# Editing a nanobody against a bacterial acyltransferase

The target was an acyltransferase from a Candidatus Rokubacteria bacterium, possibly one domain of the protein. Its binding site spanned short strands and the loops joining them.

Target sequence: MRLRRWLHRGLVEWLKALLLIVFRTRLFSLVQQVKTHADILNLKSSLGSCGQAVSIQWPVVVAEPETVHLGQEVSLAAFVHVWGGGGVYIGNRVMIGAHTAIASRTHDYGQDIMYYTVVRKPVTIEDDVWIGSNCVILPGIHIGEGAVVGAGSVVTRDIDAKTVVAGVPARVVARRRERAVQGSEATRGD

Starting nanobody: QVQLVESGGGLVQPGGSLRLSCAASGSDFSTSIRGWYRQAPGKQRELVAHITDDGITGYADSVKGRFTISRDNAKNTVYLQMNSLKPEDTAVYYCNERRWTKPIGGLKPGTSTSSWGQGTQVTVSS

All structures and outcomes here were computed, and none was measured. Residues are numbered sequentially along each chain, not by an antibody scheme. Each mutant was compared with the parent, the best design up to that point.

## 1. S112T+S114E

These CDR3 edits were predicted to be very harmful. Binder Ser114 had made no lasting contact, whereas glutamate placed a negative charge near target Glu126, probably causing repulsion. Thr112, like the serine, only grazed target Gly71 and Asn92.

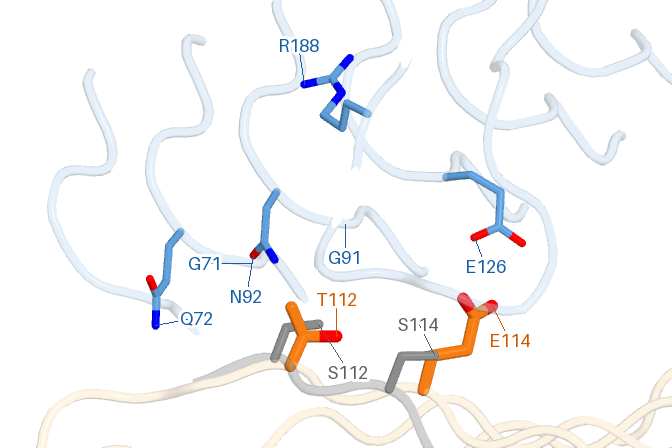
S112T+S114E near target Gly71, Asn92 and Glu126, with old side chains gray, new ones orange and target residues blue. The close-ups each come from a single predicted structure, whose polar contacts are dashed; only those that persist from model to model count as bonds in the text.

## 2. T52K+P103R

The model found this mutant much less likely to bind and could not place it reliably. In CDR2, Thr52 had rested against target Tyr89 and Pro122, a largely nonpolar surface that may suit lysine poorly. In CDR3, Pro103 had only brushed target Cys50, but might have shaped the loop.

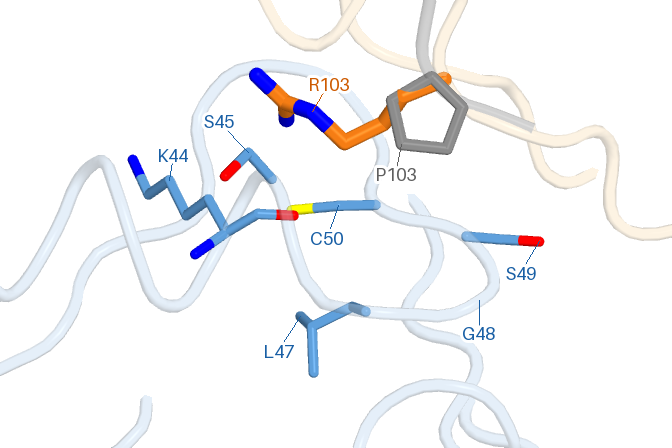
P103R near target Gly48, Ser49 and Cys50.

## 3. T31Y+I33Y

With tyrosine at both CDR1 positions, predicted affinity decreased sharply. Thr31 had sat against target His69, while Tyr31 merely skimmed it. Tyr33 kept the isoleucine's contact with target Tyr89 and added Thr124. The rings may have been too bulky to seat well together.

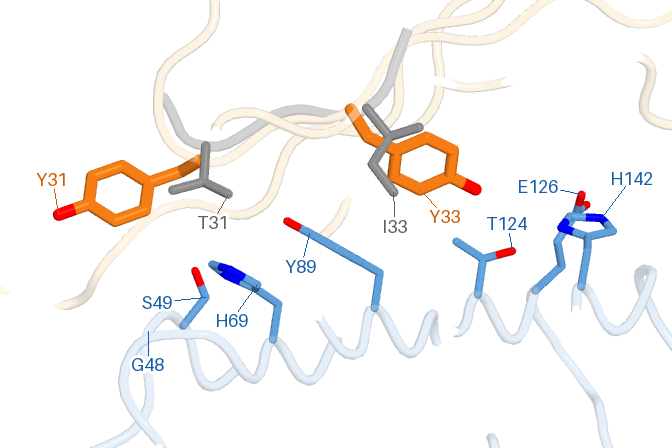
T31Y+I33Y near target His69, Tyr89 and Thr124.

## 4. G58Q+K108G

The modelled interface improved, and this mutant became the parent. Gly58 in CDR2 had made no stable contact. Glutamine, whose amide both donates and accepts hydrogen bonds, bonded to target Thr124 and the backbone of Pro122, Gly140 and Ile141. Binder Arg98 also gained a salt bridge to target Glu126. CDR3 position 108 had no persistent contact before or after, making Gln58 the likelier contributor.

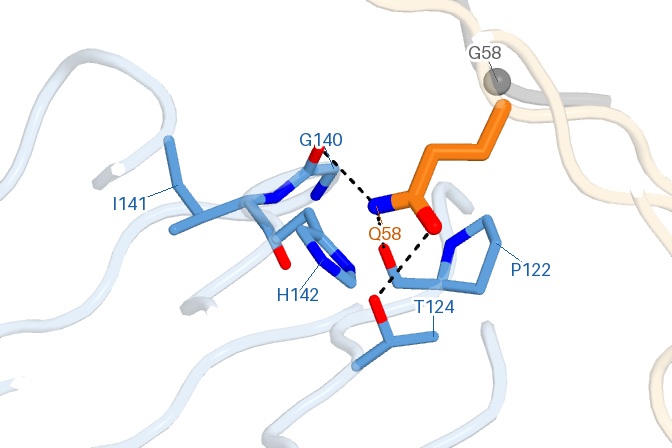
G58Q near target Pro122, Thr124, Gly140 and Ile141.

## 5. Q58S+G110Y

This pair was predicted to be harmless but no better, so the parent stayed. The shorter Ser58 lay against target Pro122 and, of the glutamine's hydrogen bonds, kept only that to Gly140. In CDR3, Tyr110 retained the glycine's backbone bond to target Cys50, leaned on Ser49 and Cys50, and bonded to the Gly48 backbone. Gains and losses may have cancelled.

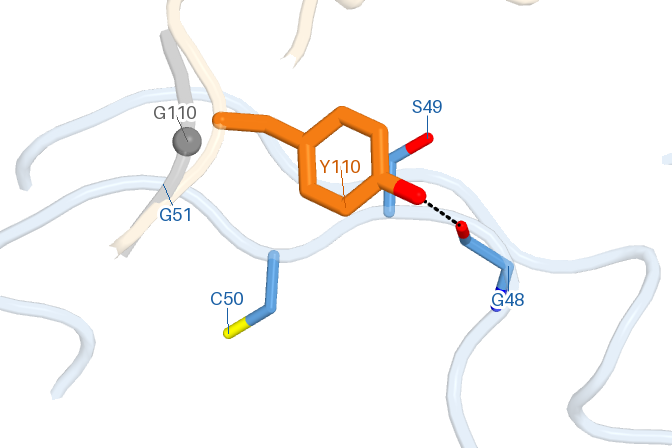
G110Y near target Gly48, Ser49 and Cys50.

## 6. T57V+P109G

Predicted affinity increased, and both edits were carried forward. In CDR3, Pro109 had lain against target Gly51 and Gln52. Glycine, which is flexible and has the backbone NH that proline lacks, instead formed a backbone hydrogen bond with target Cys50. Binder Thr101 did likewise, while Gly110 lost its bond there, suggesting that the loop had resettled. CDR2 position 57 only grazed target Pro122 with either side chain.

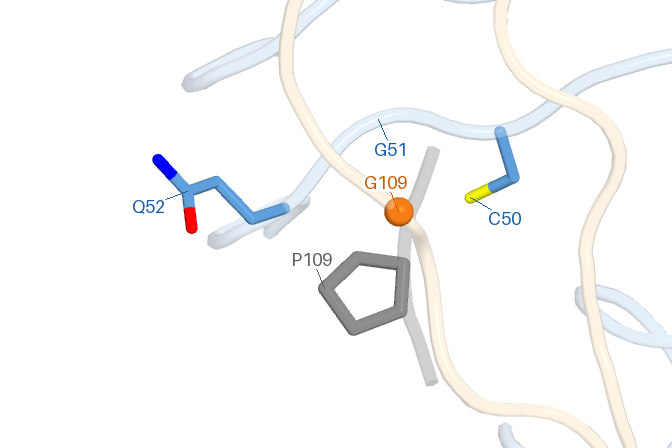
P109G near target Cys50, Gly51 and Gln52.

## 7. G106D+G110D

These CDR3 edits were expected to hurt badly, and no dependable binding position emerged. The backbones of Gly106 and Gly110 had hydrogen-bonded to target Ser45 and Gln52, respectively. Position 110 had accepted tyrosine in an earlier parent, so added negative charge was a plausible cause, though size may have mattered in the resettled loop.

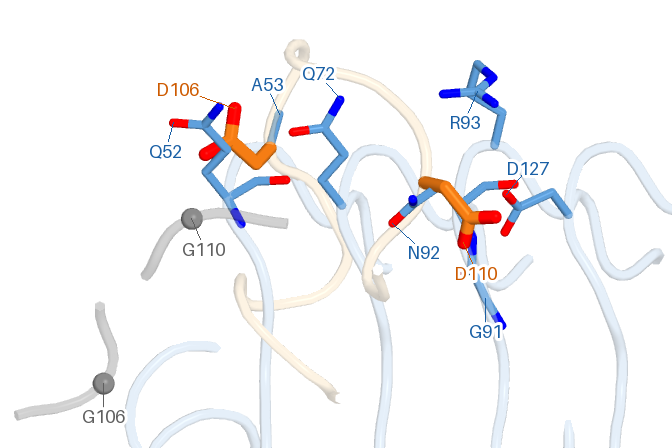
G106D+G110D laid onto the parent's pose, near target Gln52, Gln72 and Asp127.

## 8. Q58Y+S112T

The modelled interface deteriorated greatly. Tyr58 lay across target Pro122, Gly140 and His142 and hydrogen-bonded to Asp158, but lost the glutamine's bonds to Thr124, Gly140 and Ile141. Thr112 pressed against target Gly71 and Gly91, without the serine's backbone bond to Asn92. Binder Trp100 also stopped nestling against target Ile90. Either edit could have been responsible, although S112T had also appeared in mutant 1.

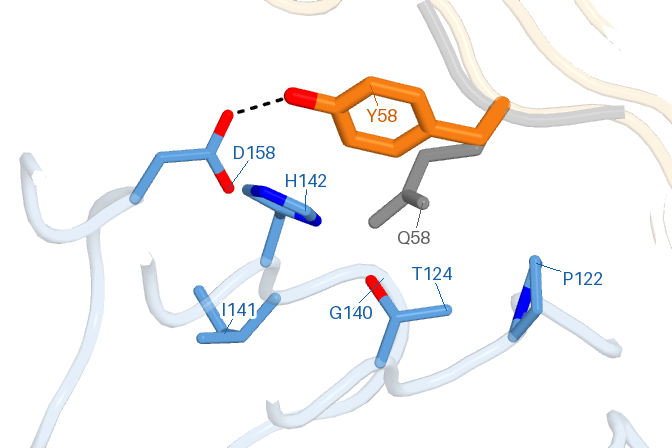
Q58Y near target Pro122, Gly140, His142 and Asp158.

## 9. I56L+G106I+S114K

By the model, this mutant was much more likely to bind, and it became the parent. Lys114 formed salt bridges with target Glu126 and Glu145, where serine had only brushed Asp190. Together with mutant 1, this suggested a preference for positive charge here. In CDR2, Leu56 kept the isoleucine's contacts with target Gly86 and Pro122 and added Arg120. Ile106 gave up the glycine's bond to target Ser45 and found no regular partner. No edit's share of the gain was isolated.

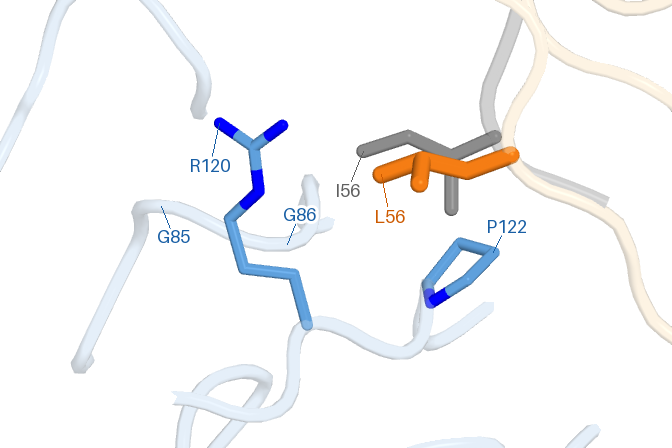
I56L near target Gly86, Arg120 and Pro122.

## 10. T31V+I33L+T111R

Predicted affinity was essentially unchanged, and the parent was kept. Val31 and Leu33, similar in size to the residues they replaced, preserved the contacts with target His69 and Tyr89. In CDR3, Arg111 lay against target Gln72 as threonine had, now hydrogen-bonding through its backbone.

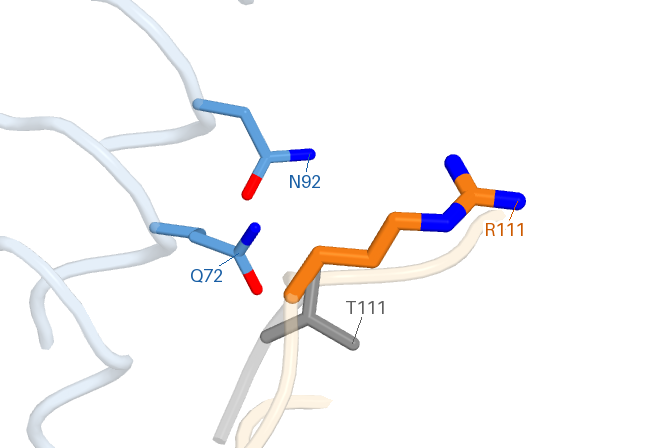
T111R near target Gln72 and Asn92.

## 11. F29N+T31V

These CDR1 edits were expected neither to help nor to hurt. Position 29 had no sustained target contact as phenylalanine or asparagine. Val31 again met target His69, suggesting that the threonine hydroxyl was dispensable.

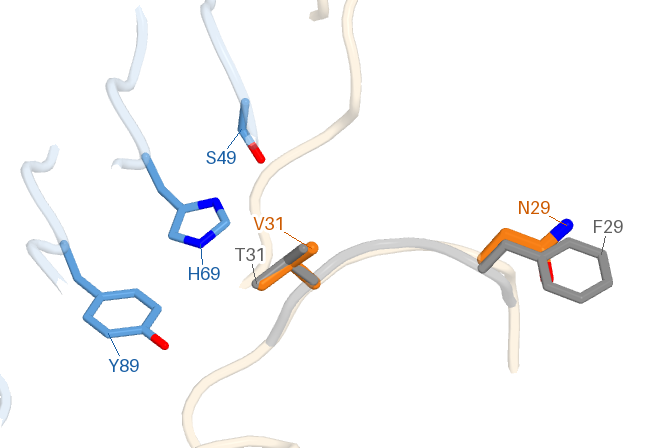
F29N+T31V, with target Ser49, His69 and Tyr89.

## 12. I33L+D53E+T111R

The modelled interface was of similar quality to the parent's. Leu33 and Arg111 maintained the contacts with target Tyr89 and Gln72. In CDR2, neither Asp53 nor the longer glutamate engaged the target consistently.

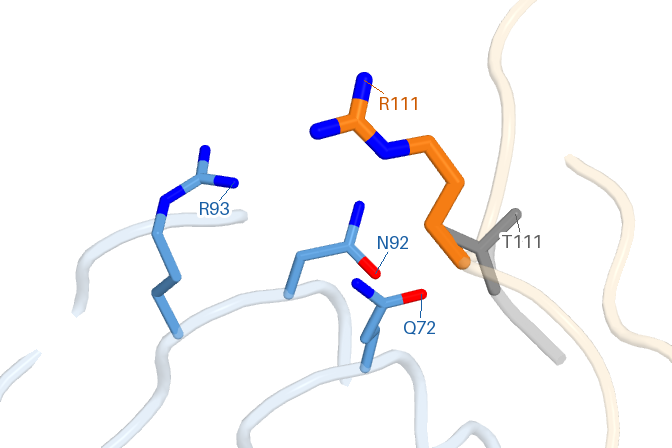
T111R near target Gln72, Asn92 and Arg93.

## 13. T31V+T111R

The model rated this mutant about as likely to bind as the parent. Target His69 and Gln72 remained in contact, and the arginine found no salt bridge, which may explain why its charge added nothing.

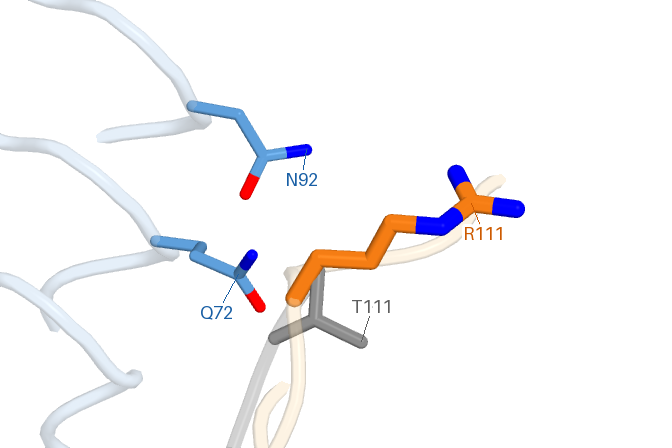
T111R beside target Gln72 and Asn92.

## 14. I33L+R34M

This CDR1 pair was predicted to be harmless, without benefit. Leu33 still met target Tyr89, and neither Arg34 nor methionine had a lasting target partner. Binder Thr31 lost its contact with target His69 at no evident cost.

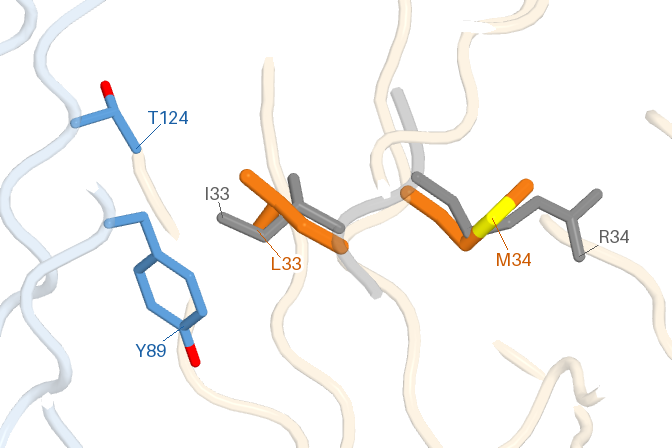
I33L+R34M, with target Tyr89 and Thr124.

## 15. T31V+V57T+T111R

Predicted affinity held level. The restored Thr57 skimmed target Pro122 just as valine had, while Val31 and Arg111 kept the contacts with target His69 and Gln72.

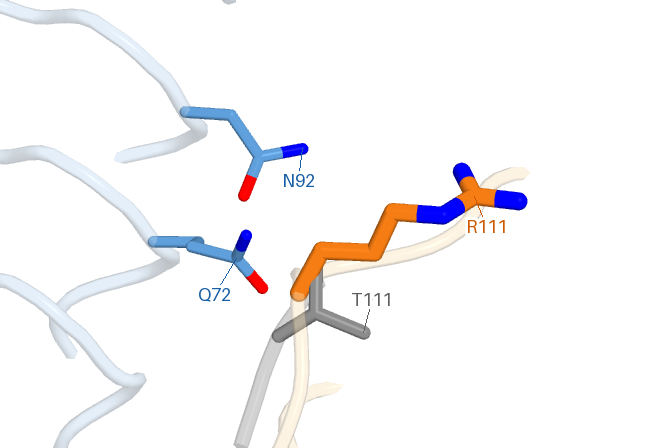
T111R next to target Gln72 and Asn92.

## 16. V57T+T111R

The modelled interface neither improved nor deteriorated, and the parent remained. Thr57 still only grazed target Pro122, and Arg111 stayed against Gln72. This tolerance of threonine at position 57 suggested that P109G had supplied the gain in mutant 6.

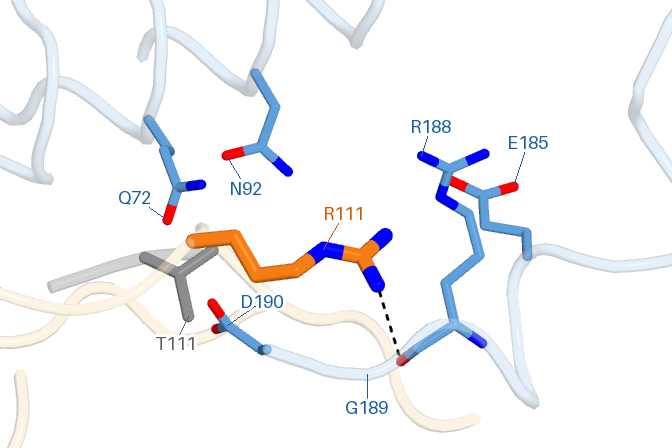
T111R with target Gln72, Asn92 and Asp190.

## 17. L56K+R98D

These edits were predicted to be severely harmful, leaving the binder's placement uncertain. Arg98 in CDR3 had formed salt bridges with target Glu126 and Asp127, which aspartate would probably repel. Leu56 had rested against target Gly86, Arg120 and Pro122, where lysine could have brought like charges together.

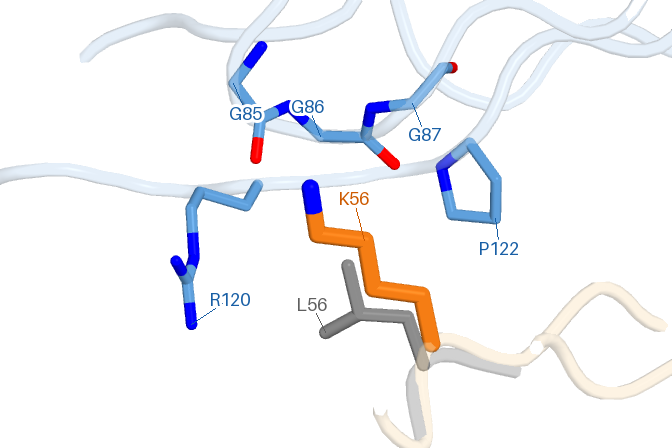
L56K laid onto the parent's pose, near target Gly86, Arg120 and Pro122.

## The best design and what the target favors

Mutant 9 was the best overall, carrying I56L+T57V+G58Q+G106I+K108G+P109G+S114K. It had a confidently modelled interface and much higher predicted affinity than the starting nanobody.

Final sequence: QVQLVESGGGLVQPGGSLRLSCAASGSDFSTSIRGWYRQAPGKQRELVAHITDDGLVQYADSVKGRFTISRDNAKNTVYLQMNSLKPEDTAVYYCNERRWTKPIGILGGGTSTKSWGQGTQVTVSS

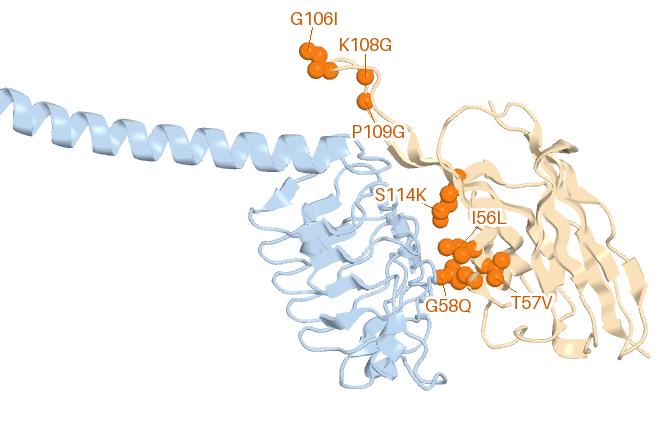
The final complex, with the target pale blue, the binder pale orange and side chains differing from the start as orange spheres.

The predictions favored positive charge facing the target's acidic patch, with binder Arg98 and Lys114 pairing with Glu126, Asp127 and Glu145. They also favored modest, uncharged side chains at binder positions 31, 33, 52 and 56, against target His69, Tyr89 and Pro122. Binder Trp100, never edited, spanned target Ser49, His69, Leu70, Tyr89 and Ile90.

Glutamine at binder position 58 suited target Thr124 and the nearby backbone, although serine was tolerated alongside G110Y. Glycine at 109 and serine at 112 appeared to support CDR3 backbone bonding, while positions 29, 34, 53, 57 and 111 accepted the substitutions tried.

The predictions disfavored mutants with new acidic residues in CDR3, lysine at 52 or 56, paired tyrosines at 31 and 33, tyrosine at 58 or threonine at 112. Because edits were always combined, these position-level preferences remain inferences.